# Nanobody variants against FK506-binding protein 2

The target is FK506-binding protein 2 from *Emericella nidulans*.

Target sequence: ASLGVETTHGVECNRKTTKGDTVKMHYRGTLAEDGSQFDASYDRGTPFKFKLGAGRVIKGWDEGLLDMCVGEKRTLTIPPEYGYGDRGIGPIPGGATLIFQTELLEIEGVPKDEL

Starting nanobody, numbered sequentially: DVQLVESGGGLVQPGGSLRLSCAASGFTFSTYWMGWFRQAPGKEREFIGTINPGGDKTWYAVSEKGRFTISRDNSKNTLYLQMNSLRPEDTAVYYCARGHDMVSGWKNAYWGQGTLVTVSS

Predicted starting complex, target first:
């Protein structure tokens, strides 16, 4: 299956995410099968920071969060081959399709006048 | 300070049983999913299983074949691993882990220092 990327809130900007950017995201992750939440950055009260395109996160995130403006929101539909495969991880069962609601808060090191 | 301190390791004969404990402090234990990993000499760290914050749902790696049981006591801030039918290939340092997120897997987990389990005649 293919990775689903849907812009749910669009933003016009001069600087979009690229491979190698360090980004800060809010997100909510649910299982497509039953809608149950397995994780949310909102519950921790801290945006999630990572280096995009560097294999630090699941494939669906590294691919689905490219070309994204600060303030933009996306829903990612991540089939298991873009997520945790047949084995799963923790609360995510093997073969699960994941739904992530994401919001880009910041591209680290990019001044606001370049966005 | 987040601390995870494993205990209960030691020498055990094949076919034997051992219960490991992980004492947690410095965070609200009952709100985190917790996991067990192990690392045999010369090998990469291997996932054993995880347990949800409430303790009513567990998830195990296929390779452990139902010999291990994870539990927790949130009133004591303690995570447990019950290991039965132990084999020499179970010899490893066993690590307690506090999960962080389900986006990076366990890369952002907090780790304990480990407790050695040796299964030998």
């Amino acid at each position: 299956a293919s990775l689903g990327v849907e812009t749910t809130h669009g933003v016009e900007c001069n600087r979009k995410t690229t491979k190698g950017d360090t980004v800060k995201m809010h997100y909510r992750g649910t299982l497509a099968e039953d809608g149950s939440q397995f994780d949310a950055s909102y519950d921790r009260g801290t945006p999630f920071k990572f280096k995009l395109g560097a294999g630090r996160v699941i494939k669906g995130w590294d691919e689905g969060l490219l070309d994204m403006c600060v303030g933009e929101k996306r829903t990612l539909t991540i089939p298991p081959e873009y997520g945790y495969g047949d084995r799963g991880i923790g609360p995510i069962p093997g073969g699960a399709t994941l739904i992530f609601q994401t919001e880009l808060l910041e591209i680290e090191g990019v001044p606001k006048d370049e966005l | 300070d987040v601390q995870l301190v494993e205990s209960g390791g030691g020498l055990v004969q094949p076919g034997g049983s051992l219960r490991l404990s992980c004492a947690a402090s410095g965070f609200t234990f009952s709100t985190y999913w917790m996991g067990w990993f192990r690392q045999a000499p010369g090998k990469e760290r291997e996932f054993i299983g995880t347990i949800n914050p409430g303790g009513d749902k567990t998830w195990y790696a296929v390779s452990e074949k139902g010999r291990f049981t994870i539990s927790r006591d949130n009133s004591k801030n303690t995570l447990y691993l019950q290991m039965n039918s132990l084999r020499p290939e179970d010899t490893a340092v066993y690590y307690c882990a506090r999960g962080h997120d389900m986006v990076s897997g366990w890369k952002n987990a907090y780790w304990g220092q480990g407790t050695l389990v040796t299964v030998s005649s």

All structures and effects here are predictions, with no binding measurements behind them.

## T50H/G105L

T50H/G105L is predicted to diminish binding relative to the starting design, which is kept. Originally, T50 in CDR2 grazes target G90, and the backbone of G105 in CDR3 hydrogen-bonds to target Y84. The edited nanobody cannot be placed reliably. Leucine may crowd a turn suited to glycine, but either edit could be responsible.

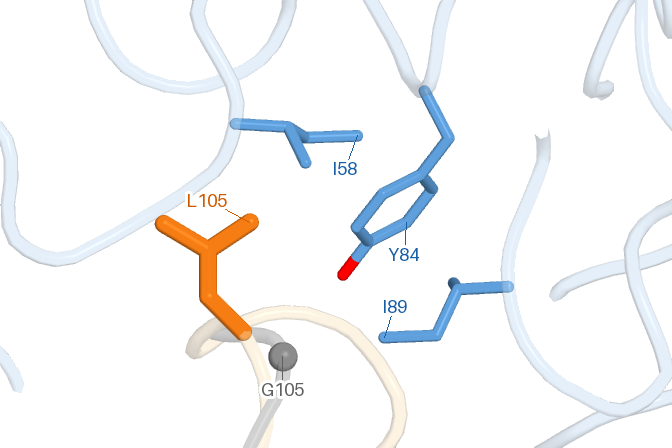
G105L near target I58, Y84 and I89, with the old residue gray, the new one orange and target residues blue. Dashes in these pictures mark polar contacts in a single prediction; the text counts only contacts that most of the models share.

## T31D/H100E

T31D/H100E leaves predicted binding about unchanged and is not carried forward. Position 31 in CDR1 makes no lasting contact with either side chain. In CDR3, H100 lies against target R44 and F48, with a backbone hydrogen bond to R44, whereas glutamate only brushes R44. Binder F47 gains contact with target G90. The histidine's contacts seem dispensable, or their loss is offset.

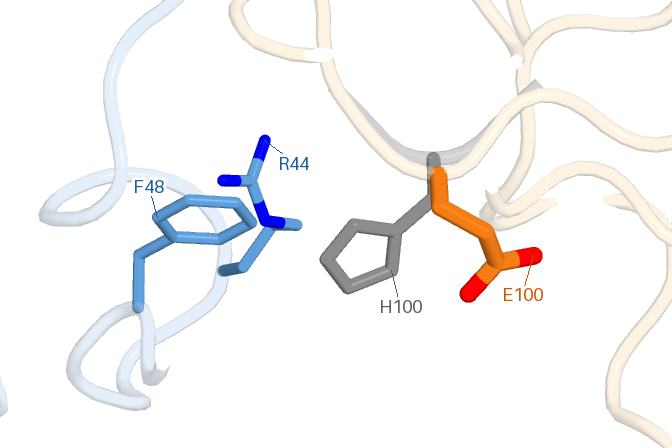
H100E beside target R44 and F48.

## V103M/S104K

V103M/S104K is computed to be strongly unfavorable, so the starting design stays. V103 in CDR3 fills a pocket lined by target Y27, F48, V57, W61 and F100, while its backbone hydrogen-bonds to target I58 and Y84. Binder S104 skims the rim. No dependable binding mode emerges after the edits. Methionine may be too long for the pocket, and lysine may be repelled by target R56.

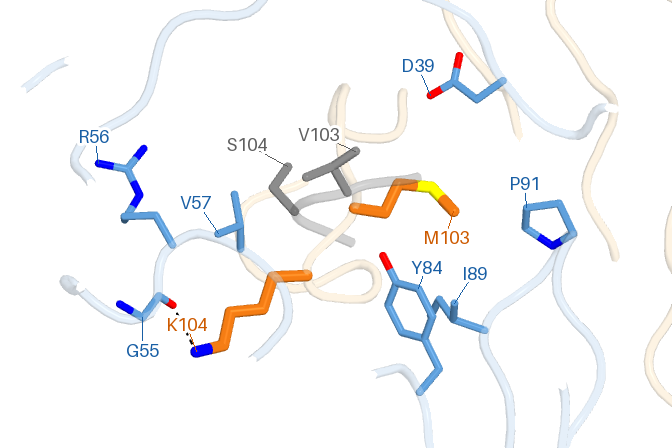
V103M/S104K among target R56, V57, Y84 and nearby residues.

## H100D/M102W

H100D/M102W is predicted to boost binding and becomes the best design so far. W102 in CDR3 keeps methionine's contacts with target F38, D39 and P91 and the backbone hydrogen bonds to D39 and Y84, and it also reaches target I89 and G90. D100 retains the backbone bond to target R44 without histidine's packing, and binder Y32 now rests against R44. The broad indole plausibly covers the target's loop better, though neither edit is tested alone.

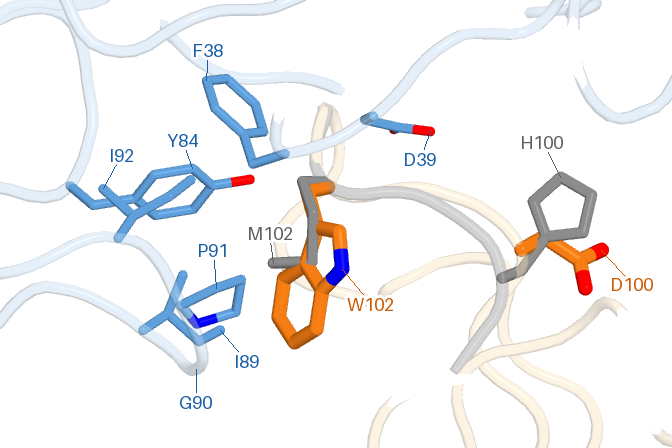
H100D/M102W with target F38, D39, Y84 and the I89–I92 loop.

## D101H

Adding D101H is computed to be favorable, and the edit is carried forward. Aspartate at this CDR3 position contacts only target F48. Histidine keeps that contact, and both nestles against and hydrogen-bonds to target Y27 and R44. Binder V103 trades target Y27 for I58, and binder Y32 leaves R44. A polar ring probably suits this mixed aromatic and polar site, and removing a negative charge near target D39 may also help.

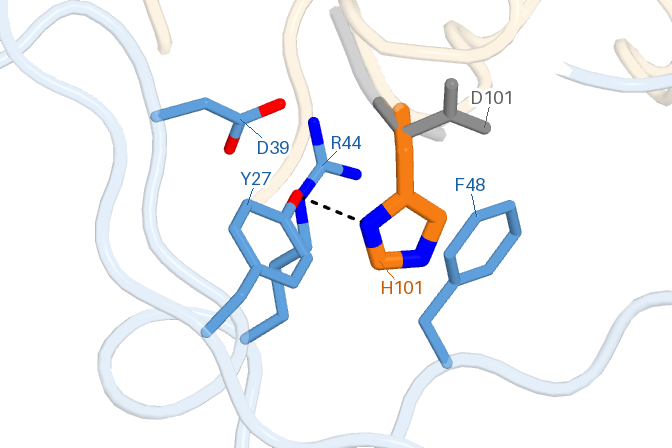
D101H among target Y27, D39, R44 and F48.

## W33Y

W33Y is computed to be roughly neutral, and the best design so far keeps tryptophan. Both residues at this CDR1 position lean on target P91, suggesting that either aromatic face serves the proline.

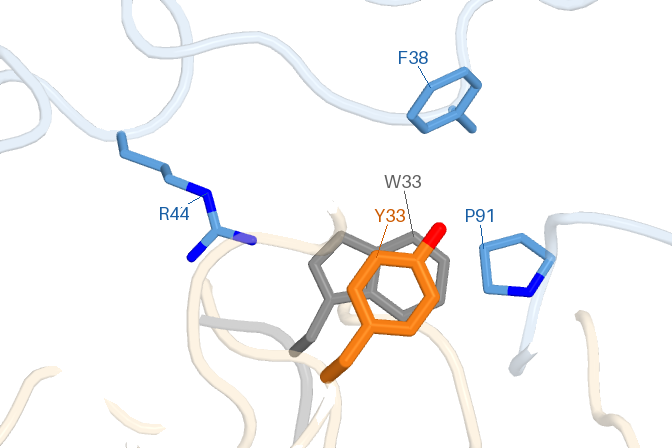
W33Y near target F38, R44 and P91.

## G99S/H101W

G99S/H101W is predicted to diminish binding sharply and is dropped. In CDR3, S99 grazes target R44, where glycine has no regular contact. W101 touches target Y27, S41, R44 and F48 but lacks histidine's hydrogen bonds. Binder Y32 regains R44, while V103 loses its backbone bond to target Y84. Extra bulk appears a poor substitute for well-placed polar atoms, although serine may share the blame.

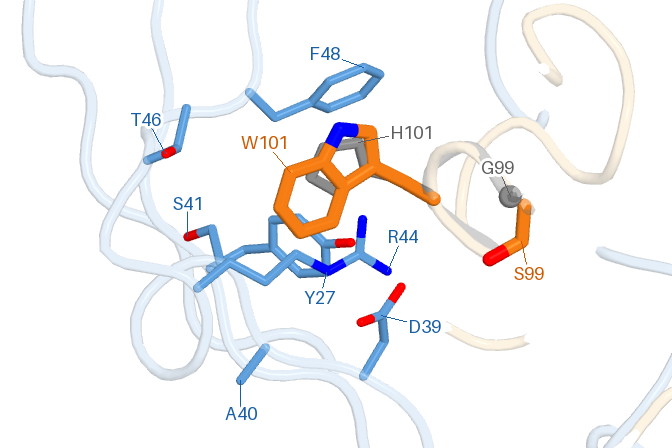
G99S/H101W with target Y27, S41, R44, F48 and their neighbors.

## S104W

S104W is computed to be highly unfavorable and is not kept. Serine lightly touches target F48, R56, V57 and Y84, while tryptophan presses against F48, F50 and R56. Binder D100 gains a salt bridge to target R44, but W102 loses target G90, and V103 loses its packing with target I58 and its bond to Y84. A large residue on the rim probably unseats its neighbors.

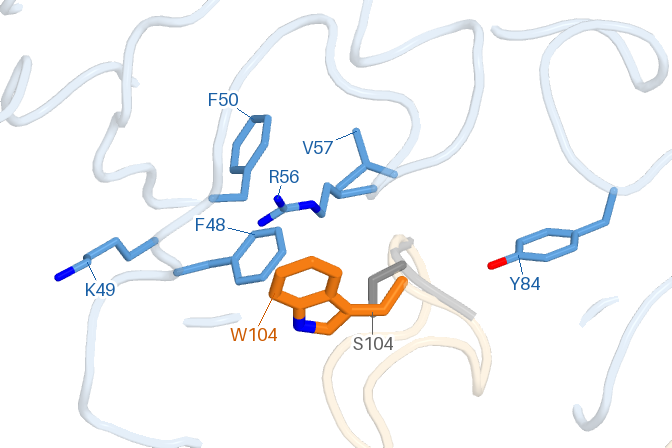
S104W beside target F48, K49, F50, R56, V57 and Y84.

## D100K/S104Q

With D100K/S104Q, binding is predicted to diminish greatly, and neither edit is retained. The modelled complex is too uncertain to show what becomes of D100's backbone bond to target R44 or S104's light contacts. Lysine might be repelled by R44, or glutamine might crowd the rim.

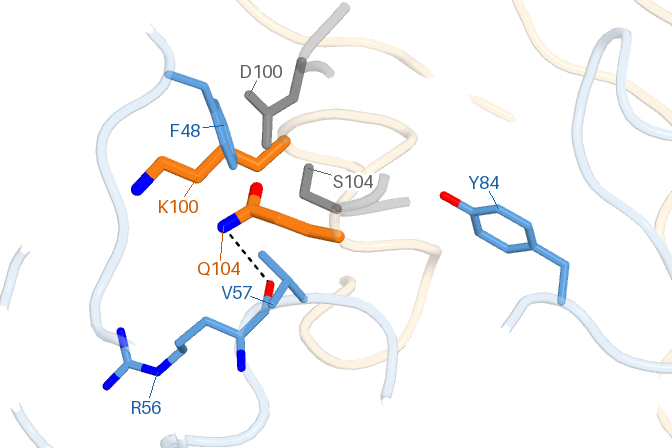
D100K/S104Q with target F48, R56, V57 and Y84.

## H101D/W102Y

H101D/W102Y is computed to be very unfavorable against the best design so far, which stands. Y102 preserves tryptophan's contacts and adds target I92, but D101 keeps only target F48. Binder V103 loses its packing with target I58 and its bond to Y84. New framework contacts, from F37 and F47 to target I89 and from E44 to target R87, do not compensate. Losing histidine could explain much of this, so tyrosine's own effect remains open.

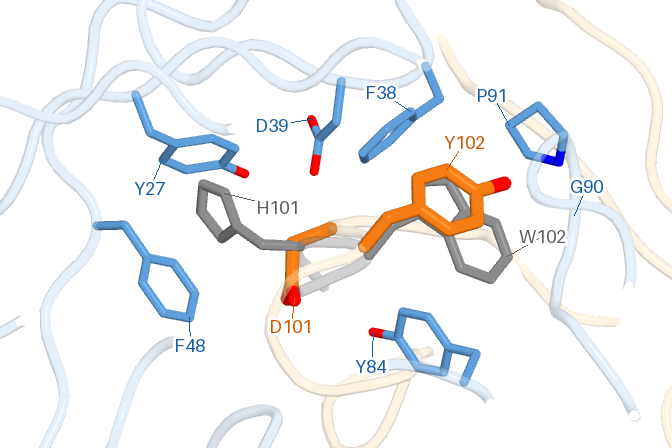
H101D/W102Y with target Y27, F38, D39, F48, Y84, G90 and P91.

## V103W

V103W is predicted to diminish binding severely, so valine stays. Valine fits among target F48, V57, I58, W61 and F100, while the tryptophan design finds no reliable placement. As with methionine, the likely problem is too much side chain for this hydrophobic pocket.

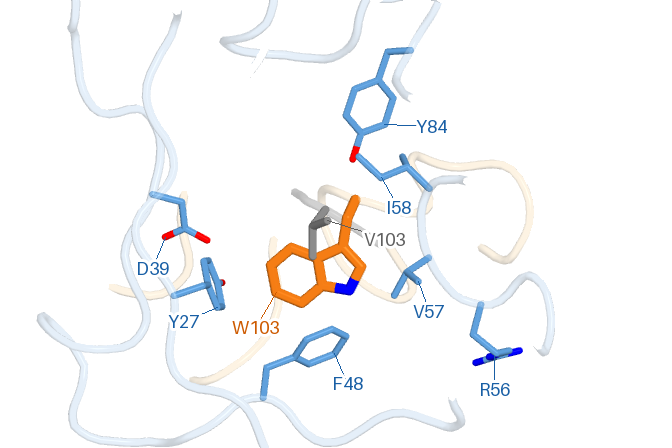
V103W among target Y27, F48, V57, I58, Y84 and nearby residues.

## D100R/H101D

D100R/H101D is computed to be probably unfavorable and is set aside. R100 keeps the backbone bond to target R44 and adds packing with R44 and F48. D101 gives up histidine's hydrogen bonds and sits close to the like-charged target D39. Binder W102 loses target G90, V103 shifts from target I58 to Y27, and S104 settles against target V57. The aspartate could account for any loss, so positive charge at binder position 100 is not clearly harmful.

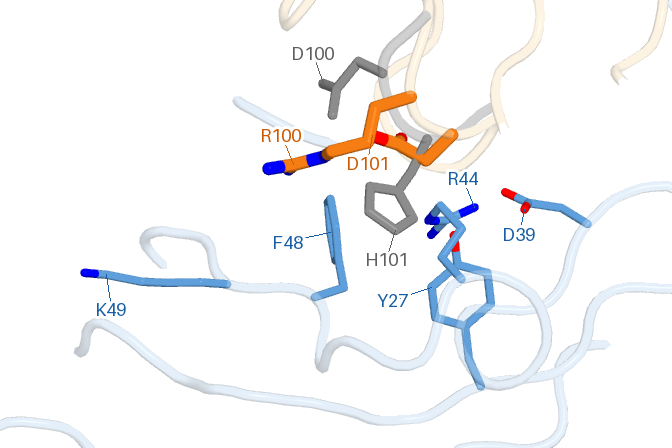
D100R/H101D near target Y27, D39, R44, F48 and K49.

## H101N/K107R

H101N/K107R probably diminishes predicted binding and is not carried forward. N101 contacts only target F48, D100 loses its bond to target R44, and V103 exchanges target I58 for Y27. Further along CDR3, R107 lies against target R56 as lysine does and adds a hydrogen bond to the target's G55 backbone. Since asparagine is uncharged, histidine seems to offer more than the removal of a negative charge.

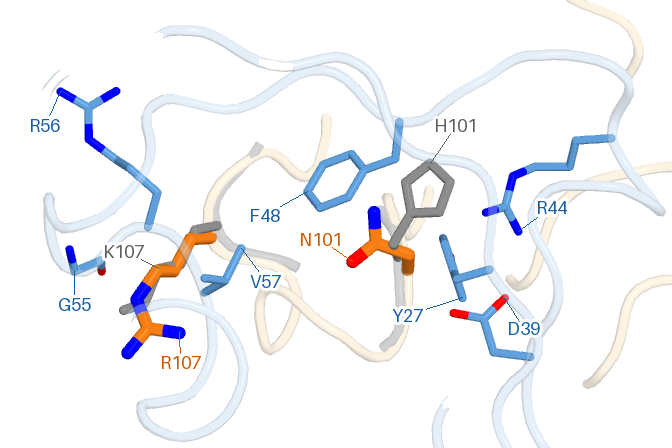
H101N/K107R with target Y27, D39, R44, F48 and G55–V57.

## W59L

W59L is computed to be unfavorable, with some doubt, and tryptophan is retained. W59 in CDR2 covers target G90 and P91, whereas leucine scarcely reaches G90. Binder W33 picks up G90, and D100 forms a salt bridge with target R44. A flat ring likely suits this loop better than a shorter, branched side chain.

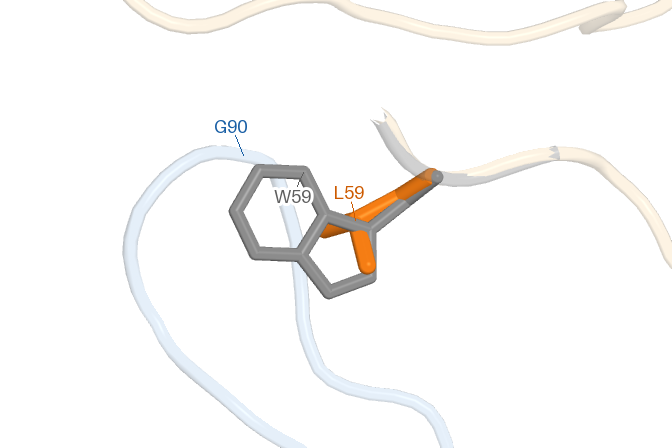
W59L beside target G90, with the old binder overlaid on the new pose.

## K107R/N108D

K107R/N108D is predicted to boost binding, and both edits join the best design so far. R107 keeps lysine's contact with target R56, despite their like charges, and adds a hydrogen bond to the target's G55 backbone. Neither residue at CDR3 position 108 holds a steady contact. Arginine's bond may help, and aspartate may temper the local positive charge, but their contributions are not separated.

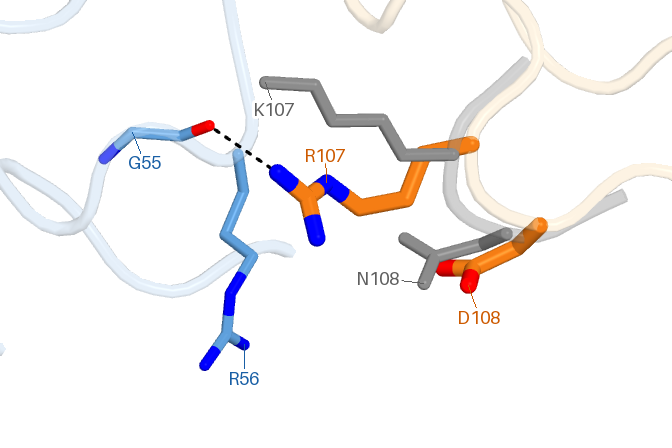
K107R/N108D near target G55 and R56.

## H101D

H101D on its own is computed to be strongly unfavorable, so histidine stays. Aspartate keeps target F48 but loses the packing and hydrogen bonds with Y27 and R44. Binder V103 swaps target I58 for Y27 and V57. Binder D108 gains a salt bridge to target R56, and R107's charge is no longer close to that arginine, yet neither change makes up the loss. This isolated edit supports histidine's importance.

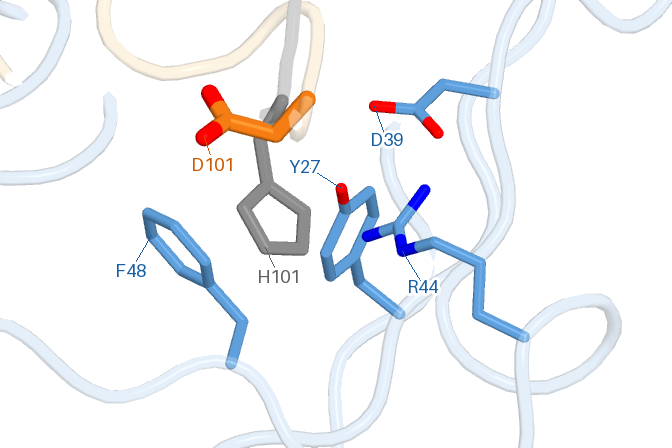
H101D among target Y27, D39, R44 and F48.

## H100D/D101H/M102W/K107R/N108D

The best design overall carries H100D/D101H/M102W/K107R/N108D. Together these edits are predicted to boost binding greatly over the start, with a confidently modelled interface.

Final sequence: DVQLVESGGGLVQPGGSLRLSCAASGFTFSTYWMGWFRQAPGKEREFIGTINPGGDKTWYAVSEKGRFTISRDNSKNTLYLQMNSLRPEDTAVYYCARGDHWVSGWRDAYWGQGTLVTVSS

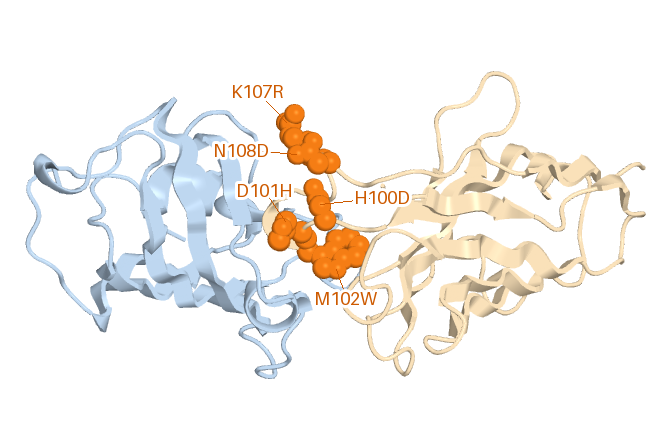
The final complex, with the target pale blue, the binder pale orange and side chains that differ from the start as orange spheres.

## What this target wants from a binder

The predictions favor an interface carried by CDR3 positions 101 to 103. Histidine at 101 supplies a compact ring that hydrogen-bonds to target Y27 and R44. Tryptophan at 102, introduced alongside D100, spans target F38, D39 and the I89–P91 loop. A small hydrophobic valine at 103 occupies the pocket, with its backbone bonded to target I58 and Y84.

Around this core, they favor keeping binder S104 and G105 small, pairing R107 with D108 near target G55 and R56, and presenting aromatic rings to target P91: tryptophan or tyrosine at 33, and probably tryptophan at 59.

They disfavor bulk at binder positions 103 and 104, and replacing H101, most clearly with aspartate. Added contacts are a poor guide when they come at the cost of the core's hydrogen bonds.